The target is endoribonuclease YbeY from the Patescibacteria group; the chain used may be one domain of it.

Target sequence: MSTISISHTIRNPWDTAGFEEIVRHILGPRYSVSIVLIGDTVAKKLNKQYRNKTSPANILTFPLTKNEAEIFLNVAGIKREAHRFGFTPSQHGRFLLIHGCLHLKGHTHGSTMERAEERALKKFAIR

Starting binder, a 70-residue minibinder: NPAVRKARRKLEEAARLFEKAERNGGTPEAMKEPQKAFKEFLLAKRRARKSASPEERRELFQAFLSFLYQ

Predicted complex (target, then binder):
């Protein structure tokens, strides 16, 4: 059964290759995620409403139940940041999804999170 | 479709609660109720997807877009 649905507030298609594999691998087959691809305007509104911050976030995660979440990915922010990481925009999108999924799984910042990110990056993001 | 109507009611309630919280200064405390209502909407939207027709999905998503851009 598919664990992912993807929708857009943006007009142009974005490369979502590998997104379902990432979610399934990190969160398991019983976890389902709705992913909404957004731009700066929506990202700023959500970040203000949920984090009381004025900048647009690049990713926002909303755990809904034990096994369900909604993730918002700001493709404009992804495009701006990708070069800092030496990534294409598509690779950086996968990196941020990996990061969001690890947070949903319960990882906290630190060496455990970094090692999990490294393993997932080698598997999904660099390809 | 009752699931779609429930999701739309949850969205309208979230929108109303955000407007109220903004009138009350938009403090972190005032934002808690509308934030919870929005998460309830997100969950109702996911539930509605299972029974909604393609047209109903588009209509619900358009309502969601209107909320996001207001």
């Amino acid at each position: 059964m598919s664990t992912i649905s993807i929708s857009h507030t943006i007009r142009n298609p974005w490369d979502t290759a590998g997104f379902e594999e990432i979610v399934r691998h990190i969160l398991g087959p019983r976890y389902s995620v709705s992913i909404v691809l957004i731009g700066d305007t929506v990202a700023k509104k959500l970040n203000k409403q949920y984090r009381n911050k004025t900048s647009p976030a690049n990713i926002l995660t909303f755990p809904l139940t034990k096994n369900e979440a909604e993730i918002f990915l700001n493709v404009a922010g992804i495009k701006r940041e990708a070069h800092r990481f030496g990534f294409t925009p598509s690779q950086h999108g996968r990196f941020l999804l990996i990061h969001g999924c690890l947070h949903l799984k319960g990882h906290t910042h630190g060496s455990t999170m970094e090692r999990a990110e490294e393993r997932a990056l080698k598997k999904f993001a660099i390809r | 479709n009752p699931a779609v109507r429930k999701a739309r009611r949850k969205l309208e309630e979230a929108a109303r609660l955000f407007e109220k919280a903004e009138r009350n200064g938009g403090t972190p405390e005032a934002m808690k109720e509308p934030q919870k209502a929005f998460k309830e909407f997100l969950l109702a939207k996911r539930r509605a997807r299972k029974s909604a027709s393609p047209e109903e999905r588009r209509e619900l998503f358009q309502a969601f877009l209107s909320f996001l851009y207001q």

Structures and outcomes alike are computed, not measured: each verdict on binding is a prediction that rests on a modelled interface.

Does P34I + Q35R render the binder less effective at binding the target? Both positions are on the binder's helix 2. P34 only grazes the target's Y50, while the side chain of Q35 hydrogen-bonds to the backbone of the target's Q49 and rests on Y50. Yes, less effective, by prediction. The model gives no reliable placement for the new side chains. Losing a neutral, polar glutamine that suits Q49 may contribute, but the two swaps aren't separated. The starting design remains the incumbent.

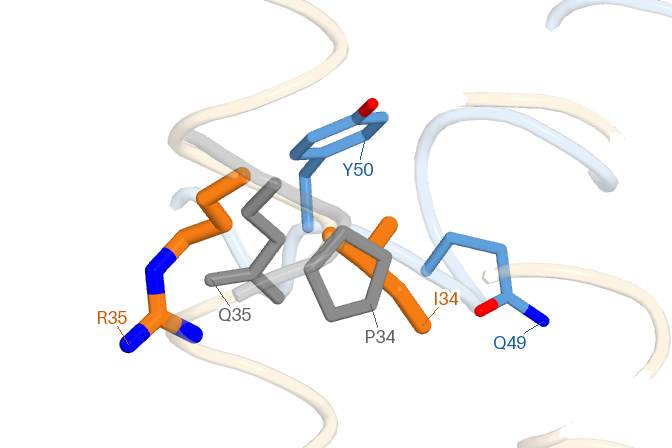
Close-up of P34I + Q35R near the target's Q49 and Y50, with old side chains in gray, new ones in orange and target residues in blue. Each close-up shows one of several predicted models, with close polar atoms joined by dashes; the discussion ignores those that don't recur across predictions.

Is the P34Y + Y69E variant a stronger or weaker binder than the incumbent? P34 has its slight touch on the target's Y50. Y69, on the binder's helix 3, lies against the target's T41 and V42. Much weaker, the prediction says. The new contacts can't be read with confidence, so the contacts don't explain the drop, and either swap could be behind it. The incumbent stays.

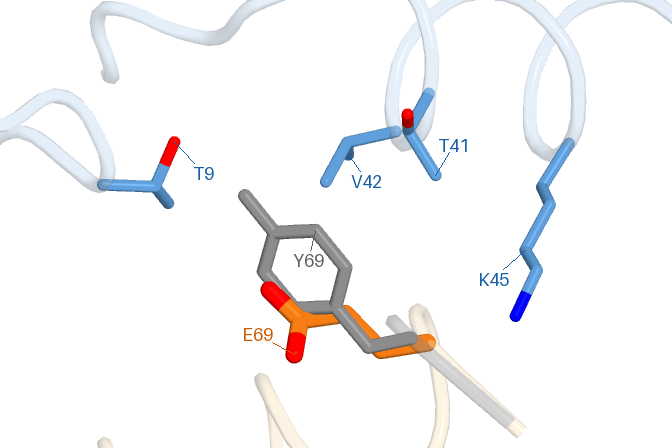
Close-up of Y69E beside the target's T9, T41, V42 and K45.

State whether L68I is favourable or unfavourable for binding. L68, on the binder's helix 3, sits against the target's V42 and L46, a greasy patch. Unfavourable, by prediction. This swap is tested alone, so the loss belongs to it, although the new pose is too uncertain to list contacts. Isoleucine is as hydrophobic as leucine but differently branched, so shape probably matters here more than greasiness. The incumbent keeps L68.

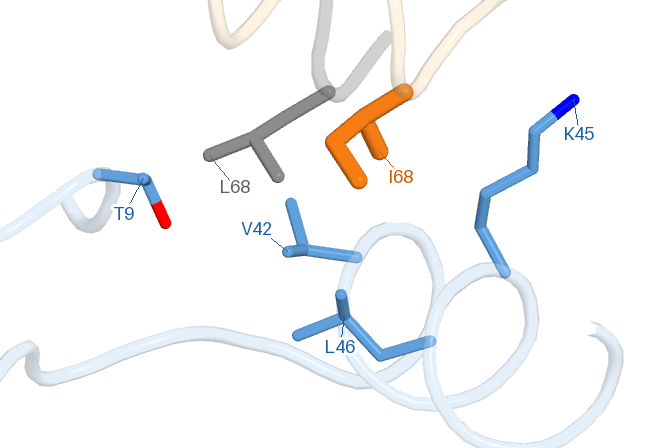
Close-up of L68I with the target's T9, V42, K45 and L46.

What happens to affinity for the target when R49K + F64Y is introduced into the binder? R49, on helix 2, makes only a marginal contact with the target's S5. F64, on helix 3, stacks its bulk against the target's F72. Predicted affinity falls. No dependable pose shows where the new side chains go. Tyrosine adds a polar hydroxyl to a ring that had a hydrophobic neighbour, a possible cost, but the R49 swap is in the mix too. Neither is carried forward.

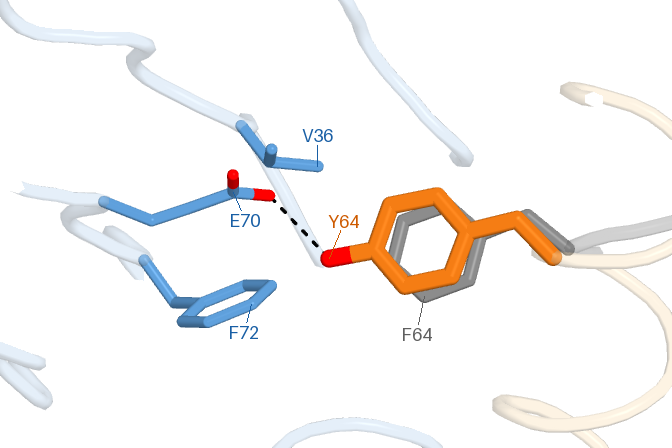
Close-up of F64Y with the target's V36, E70 and F72.

Is K45L + L68Y deleterious to binding of the target? The binder's K45, on helix 2, forms a salt bridge with the target's E70, and L68 covers V42 and L46. Yes, deleterious, according to the prediction. The modelled contacts are again unclear. Leucine has no charge to offer E70, and tyrosine is larger and more polar than the leucine it replaces; either could hurt, and this pair can't say which. The incumbent is unchanged.

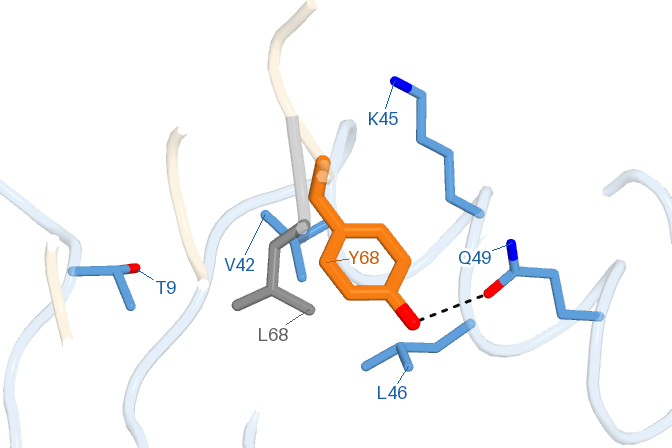
Close-up of L68Y with the target's T9, V42, K45, L46 and Q49.

Does L42F + R49T render the binder less effective at binding the target? L42, on helix 2, nestles against the target's F62, L64 and E70; R49 scarcely reaches S5. Yes, far less effective, as predicted. The variant has no trustworthy pose. Phenylalanine is bulkier than leucine and may not fit the space L42 fills, though R49T could share the blame. L42 and R49 both stay.

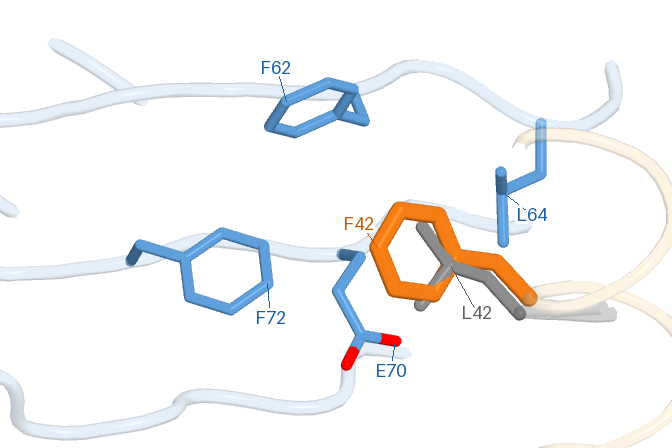
Close-up of L42F with the target's F62, L64, E70 and F72.

Is the Q70K variant a stronger or weaker binder than the incumbent? Q70 is the binder's last residue, in a loop, with a faint contact to the target's K45. Neither; the two are predicted to be about on par. The new residue's backbone hydrogen-bonds to the target's K45, so its side chain is not what makes the contact. That probably explains why changing the side chain matters little. With no gain, the incumbent is kept.

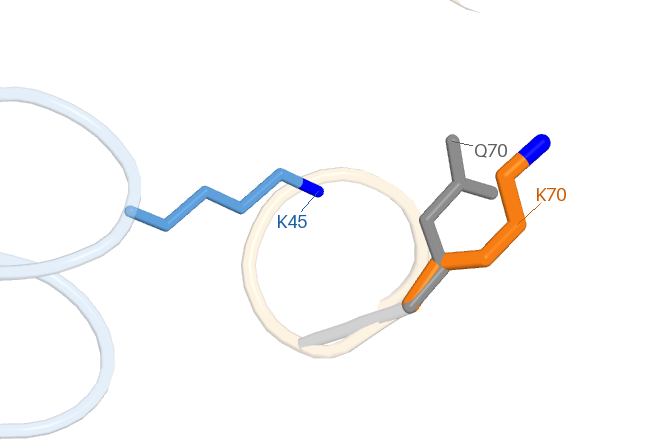
Close-up of Q70K beside the target's K45.

State whether F38H + F64L is favourable or unfavourable for binding. F38, on helix 2, fills a hydrophobic spot formed by the target's L46, Y50 and F62, and F64 leans on F72. Strongly unfavourable, by prediction. The replacements can't be placed confidently. Both swaps take away a large hydrophobic ring, histidine being more polar and leucine not aromatic, so lost greasy contact is a likely cause, without telling which position costs more. Both phenylalanines remain.

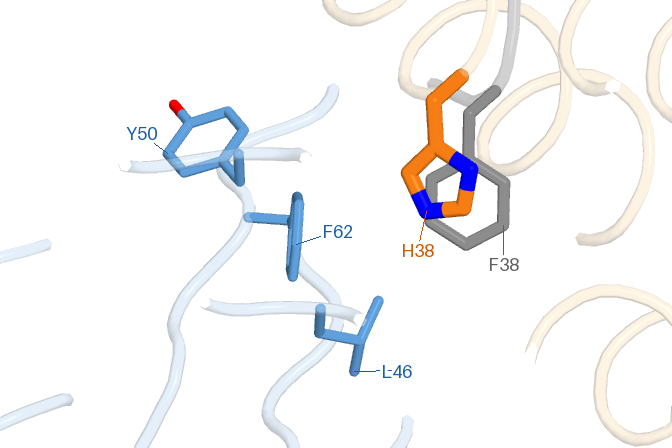
Close-up of F38H with the target's L46, Y50 and F62.

What happens to affinity for the target when L43I is introduced into the binder? L43, on helix 2, packs against the target's T65. Affinity holds steady, the prediction suggests. I43 still meets T65 and also reaches L64. The two side chains are alike in size and greasiness, which probably makes them interchangeable here. The incumbent keeps its leucine.

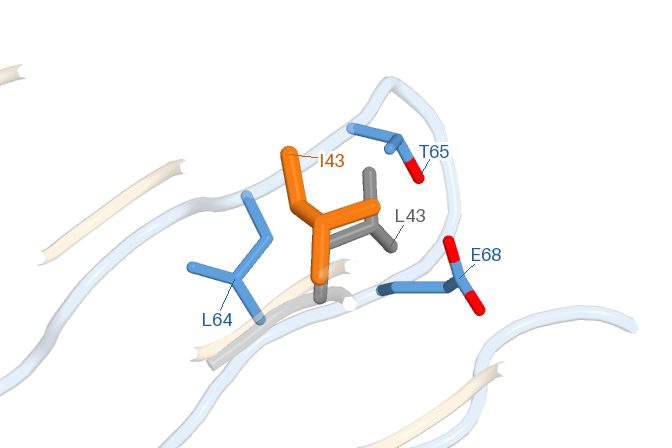
Close-up of L43I with the target's L64, T65 and E68.

Is F18Y + K45D deleterious to binding of the target? F18, on helix 1, rests on the target's Q49, and the binder's K45 has its salt bridge with E70. Yes, severely so, by prediction. No firm pose emerges. An aspartate facing the target's E70 would set negative against negative, a plausible source of harm, but F18Y is untested by itself. The incumbent stands.

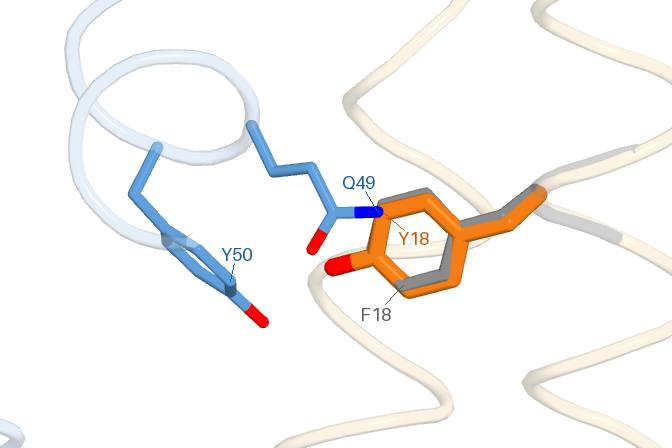
Close-up of F18Y near the target's Q49 and Y50, with the variant laid onto the earlier design's pose.

Does E22Y + Y69D render the binder less effective at binding the target? E22, on helix 1, has no steady contact with the target; Y69 lies against T41 and V42. No, far more effective, as predicted. The side chain of Y22 hydrogen-bonds to the backbone of the target's K48 and Q49 and packs on N52, while D69 forms a salt bridge with the target's K45. Nearby, F67 now packs on Q49, though Q35 and K39 lose backbone hydrogen bonds. Opposite charges at D69 and K45 probably help, as may Y22's new contacts, but the credit can't be divided. This variant becomes the incumbent.

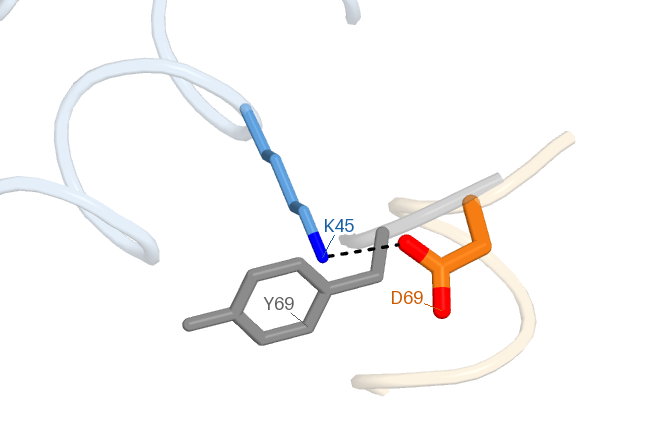
Close-up of Y69D beside the target's K45, with the old binder laid onto the new pose.

Is the L43I + F67Y variant a stronger or weaker binder than the new incumbent? L43 touches the target's T65. F67, on helix 3, packs on Q49 and hydrogen-bonds to it through its own backbone. Much weaker, by prediction. Y67 gains a side-chain hydrogen bond to Q49, but its backbone bond moves to K45, and Y22 loses its contacts with K48, Q49 and N52. Since L43I was neutral alone in the earlier design, F67Y is the likelier culprit, perhaps because its added polar group shifts the fit. Neither swap is kept.

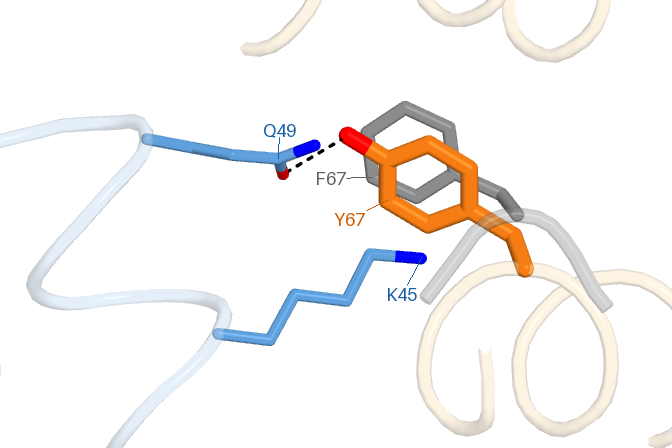
Close-up of F67Y with the target's K45 and Q49, with the old binder laid onto the new pose.

State whether K45W is favourable or unfavourable for binding. The binder's K45 still holds its salt bridge with the target's E70. Favourable, the prediction says. W45 itself makes only slight contact with the target's F72, but the binder's R49 now forms a salt bridge with E70. The charge pairing is thus handed over rather than lost, which may be why the swap is affordable; the contacts explain the gain only in part. W45 joins Y22 and D69 in the incumbent.

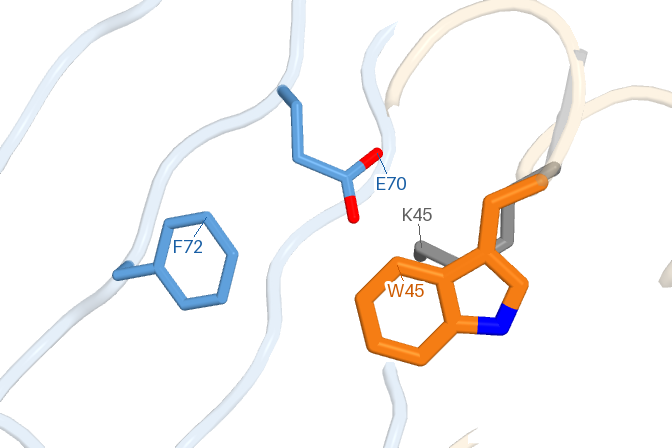
Close-up of K45W with the target's E70 and F72.

What happens to affinity for the target when L65R + Q70R is introduced into the binder? L65, on helix 3, has a weak contact with the target's V42, and Q70 a similarly weak one with Q49. Predicted affinity falls. R65 packs on V42, R70 finds no steady partner, and D69 no longer packs on the target's K45, although their salt bridge persists. Two extra positive charges near K45 could be unwelcome, but the pair doesn't show which matters. The incumbent is retained.

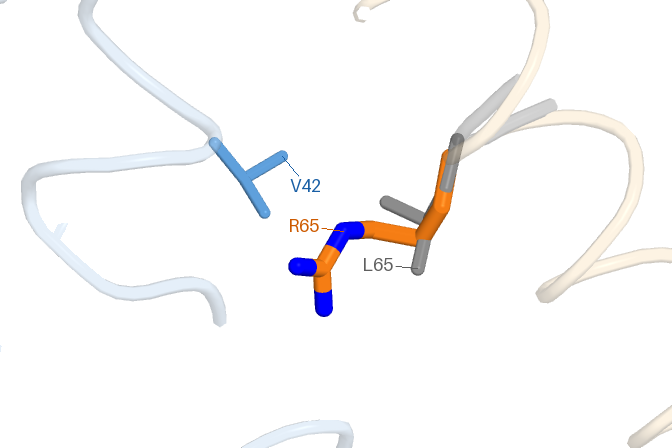
Close-up of L65R beside the target's V42.

Is R46K deleterious to binding of the target? R46, on helix 2, hydrogen-bonds to the target's S32 and S34, packs on both, and forms a salt bridge with E68. No, it is predicted to be neutral. K46 keeps the salt bridge and the bond to S32, loses the one to S34, and adds packing on V33; R49 picks up a bond to S34. Keeping the positive charge opposite E68 is probably what counts. R46 stays in the incumbent.

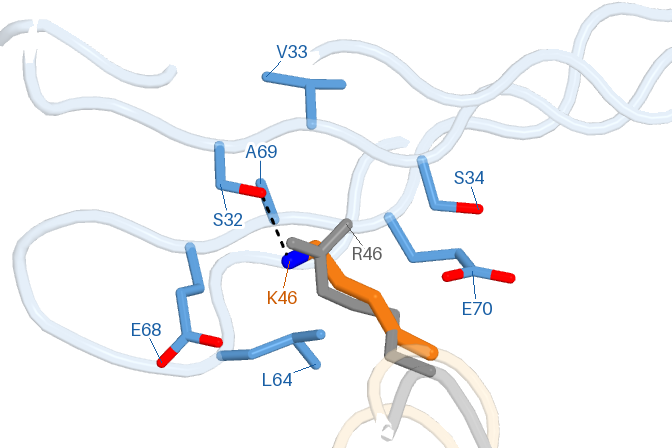
Close-up of R46K with the target's S32, V33, S34, L64, E68, A69 and E70.

Does F67L + Q70T render the binder less effective at binding the target? F67 packs on the target's Q49, which Q70 just brushes. Yes, far less effective, by prediction. Yet L67 still packs on Q49 and adds a backbone hydrogen bond to it, and T70 hydrogen-bonds to it as well. D69 stops packing on K45. The listed contacts don't account for so large a drop; losing the aromatic ring at 67 is one possibility. Neither swap goes forward.

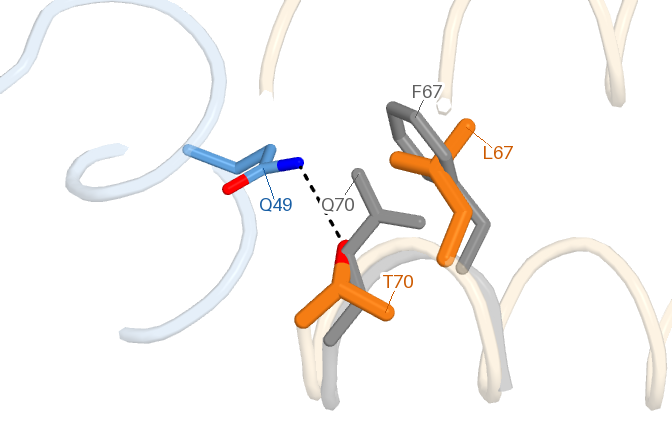
Close-up of F67L + Q70T around the target's Q49.

Is the F67Y + D69Q variant a stronger or weaker binder than the incumbent? F67 packs on the target's Q49, and D69 both packs on K45 and forms a salt bridge with it. Much weaker, as predicted. Y67 keeps its packing and gains a hydrogen bond to Q49, but Q69 has no steady contact. Glutamine carries no charge to pair with K45, so the lost salt bridge is a reasonable suspect, with F67Y not excluded. The incumbent holds.

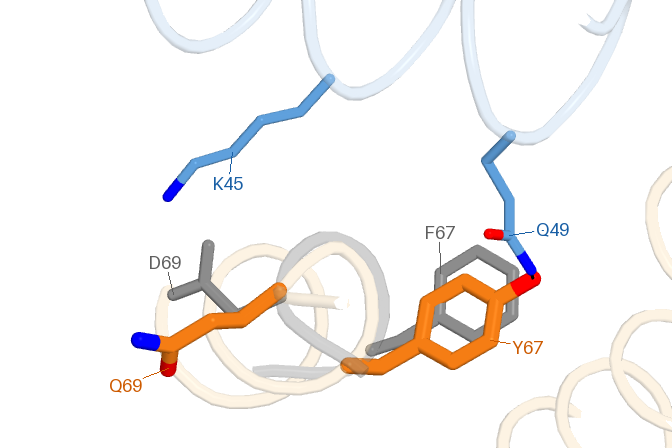
Close-up of F67Y + D69Q with the target's K45 and Q49.

State whether Y22L + L43F is favourable or unfavourable for binding. Y22's side chain hydrogen-bonds to the backbone of the target's K48 and Q49 and packs on N52; L43 packs on L64 and T65. Strongly unfavourable, by prediction. L22 can't form those hydrogen bonds and only skims N52, while F43 keeps T65 but loses L64. Both swaps give something up, so the cost can't be assigned to one. Y22 and L43 are retained.

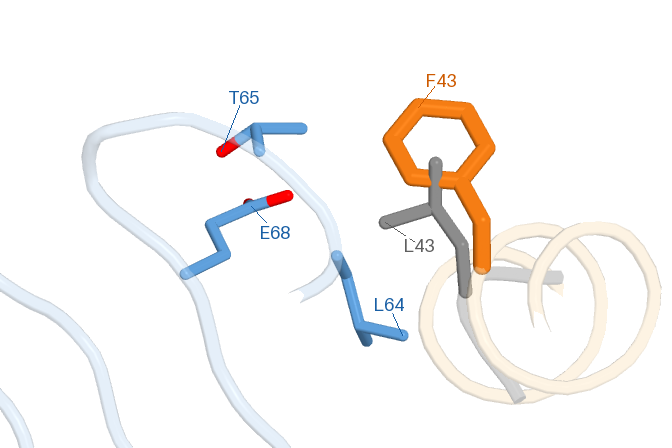
Close-up of L43F with the target's L64, T65 and E68.

The best design overall is therefore the starting binder with E22Y, Y69D and K45W, predicted to bind far better than the start.

Final binder: NPAVRKARRKLEEAARLFEKAYRNGGTPEAMKEPQKAFKEFLLAWRRARKSASPEERRELFQAFLSFLDQ

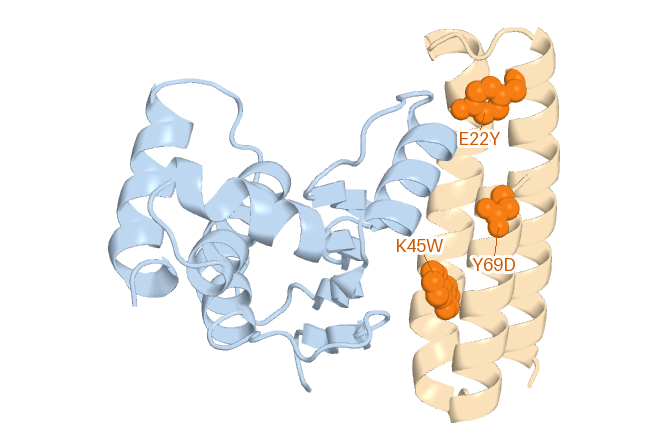
The whole final complex, with the target in pale blue, the binder in pale orange and the side chains that differ from the start as orange spheres.

What does this target want from a binder? The predictions favor a greasy core on helices 2 and 3: F38, L42, F64 and L68 against the target's L46, F62, L64 and F72. Leucine at 68 has the clearest support, since isoleucine alone is predicted to cost binding. The other three were changed only in pairs, so keeping them is prudent rather than proven. Position 43 accepts leucine or isoleucine.

Around that core, charges should match. A positive residue at 46 suits the target's E68, and arginine or lysine serves about equally. An acid at 69 can pair with the target's K45, though glutamate there, alongside P34Y in the starting design, did badly, so aspartate is the safer choice. Tryptophan at 45 is favored by itself, with R49 meeting E70.

At the edge, tyrosine at 22 can reach the backbone of K48 and Q49, and phenylalanine at 67 covers Q49. Every variant that changed F67 is predicted to be far worse, but always with a second swap. The last residue, 70, tolerates lysine.

Avoid reshaping L68, and be wary of polar or smaller replacements for the core phenylalanines, of losing the acid at 69, and of reading one extra hydrogen bond as a sure gain: several variants add one and are still predicted to bind worse.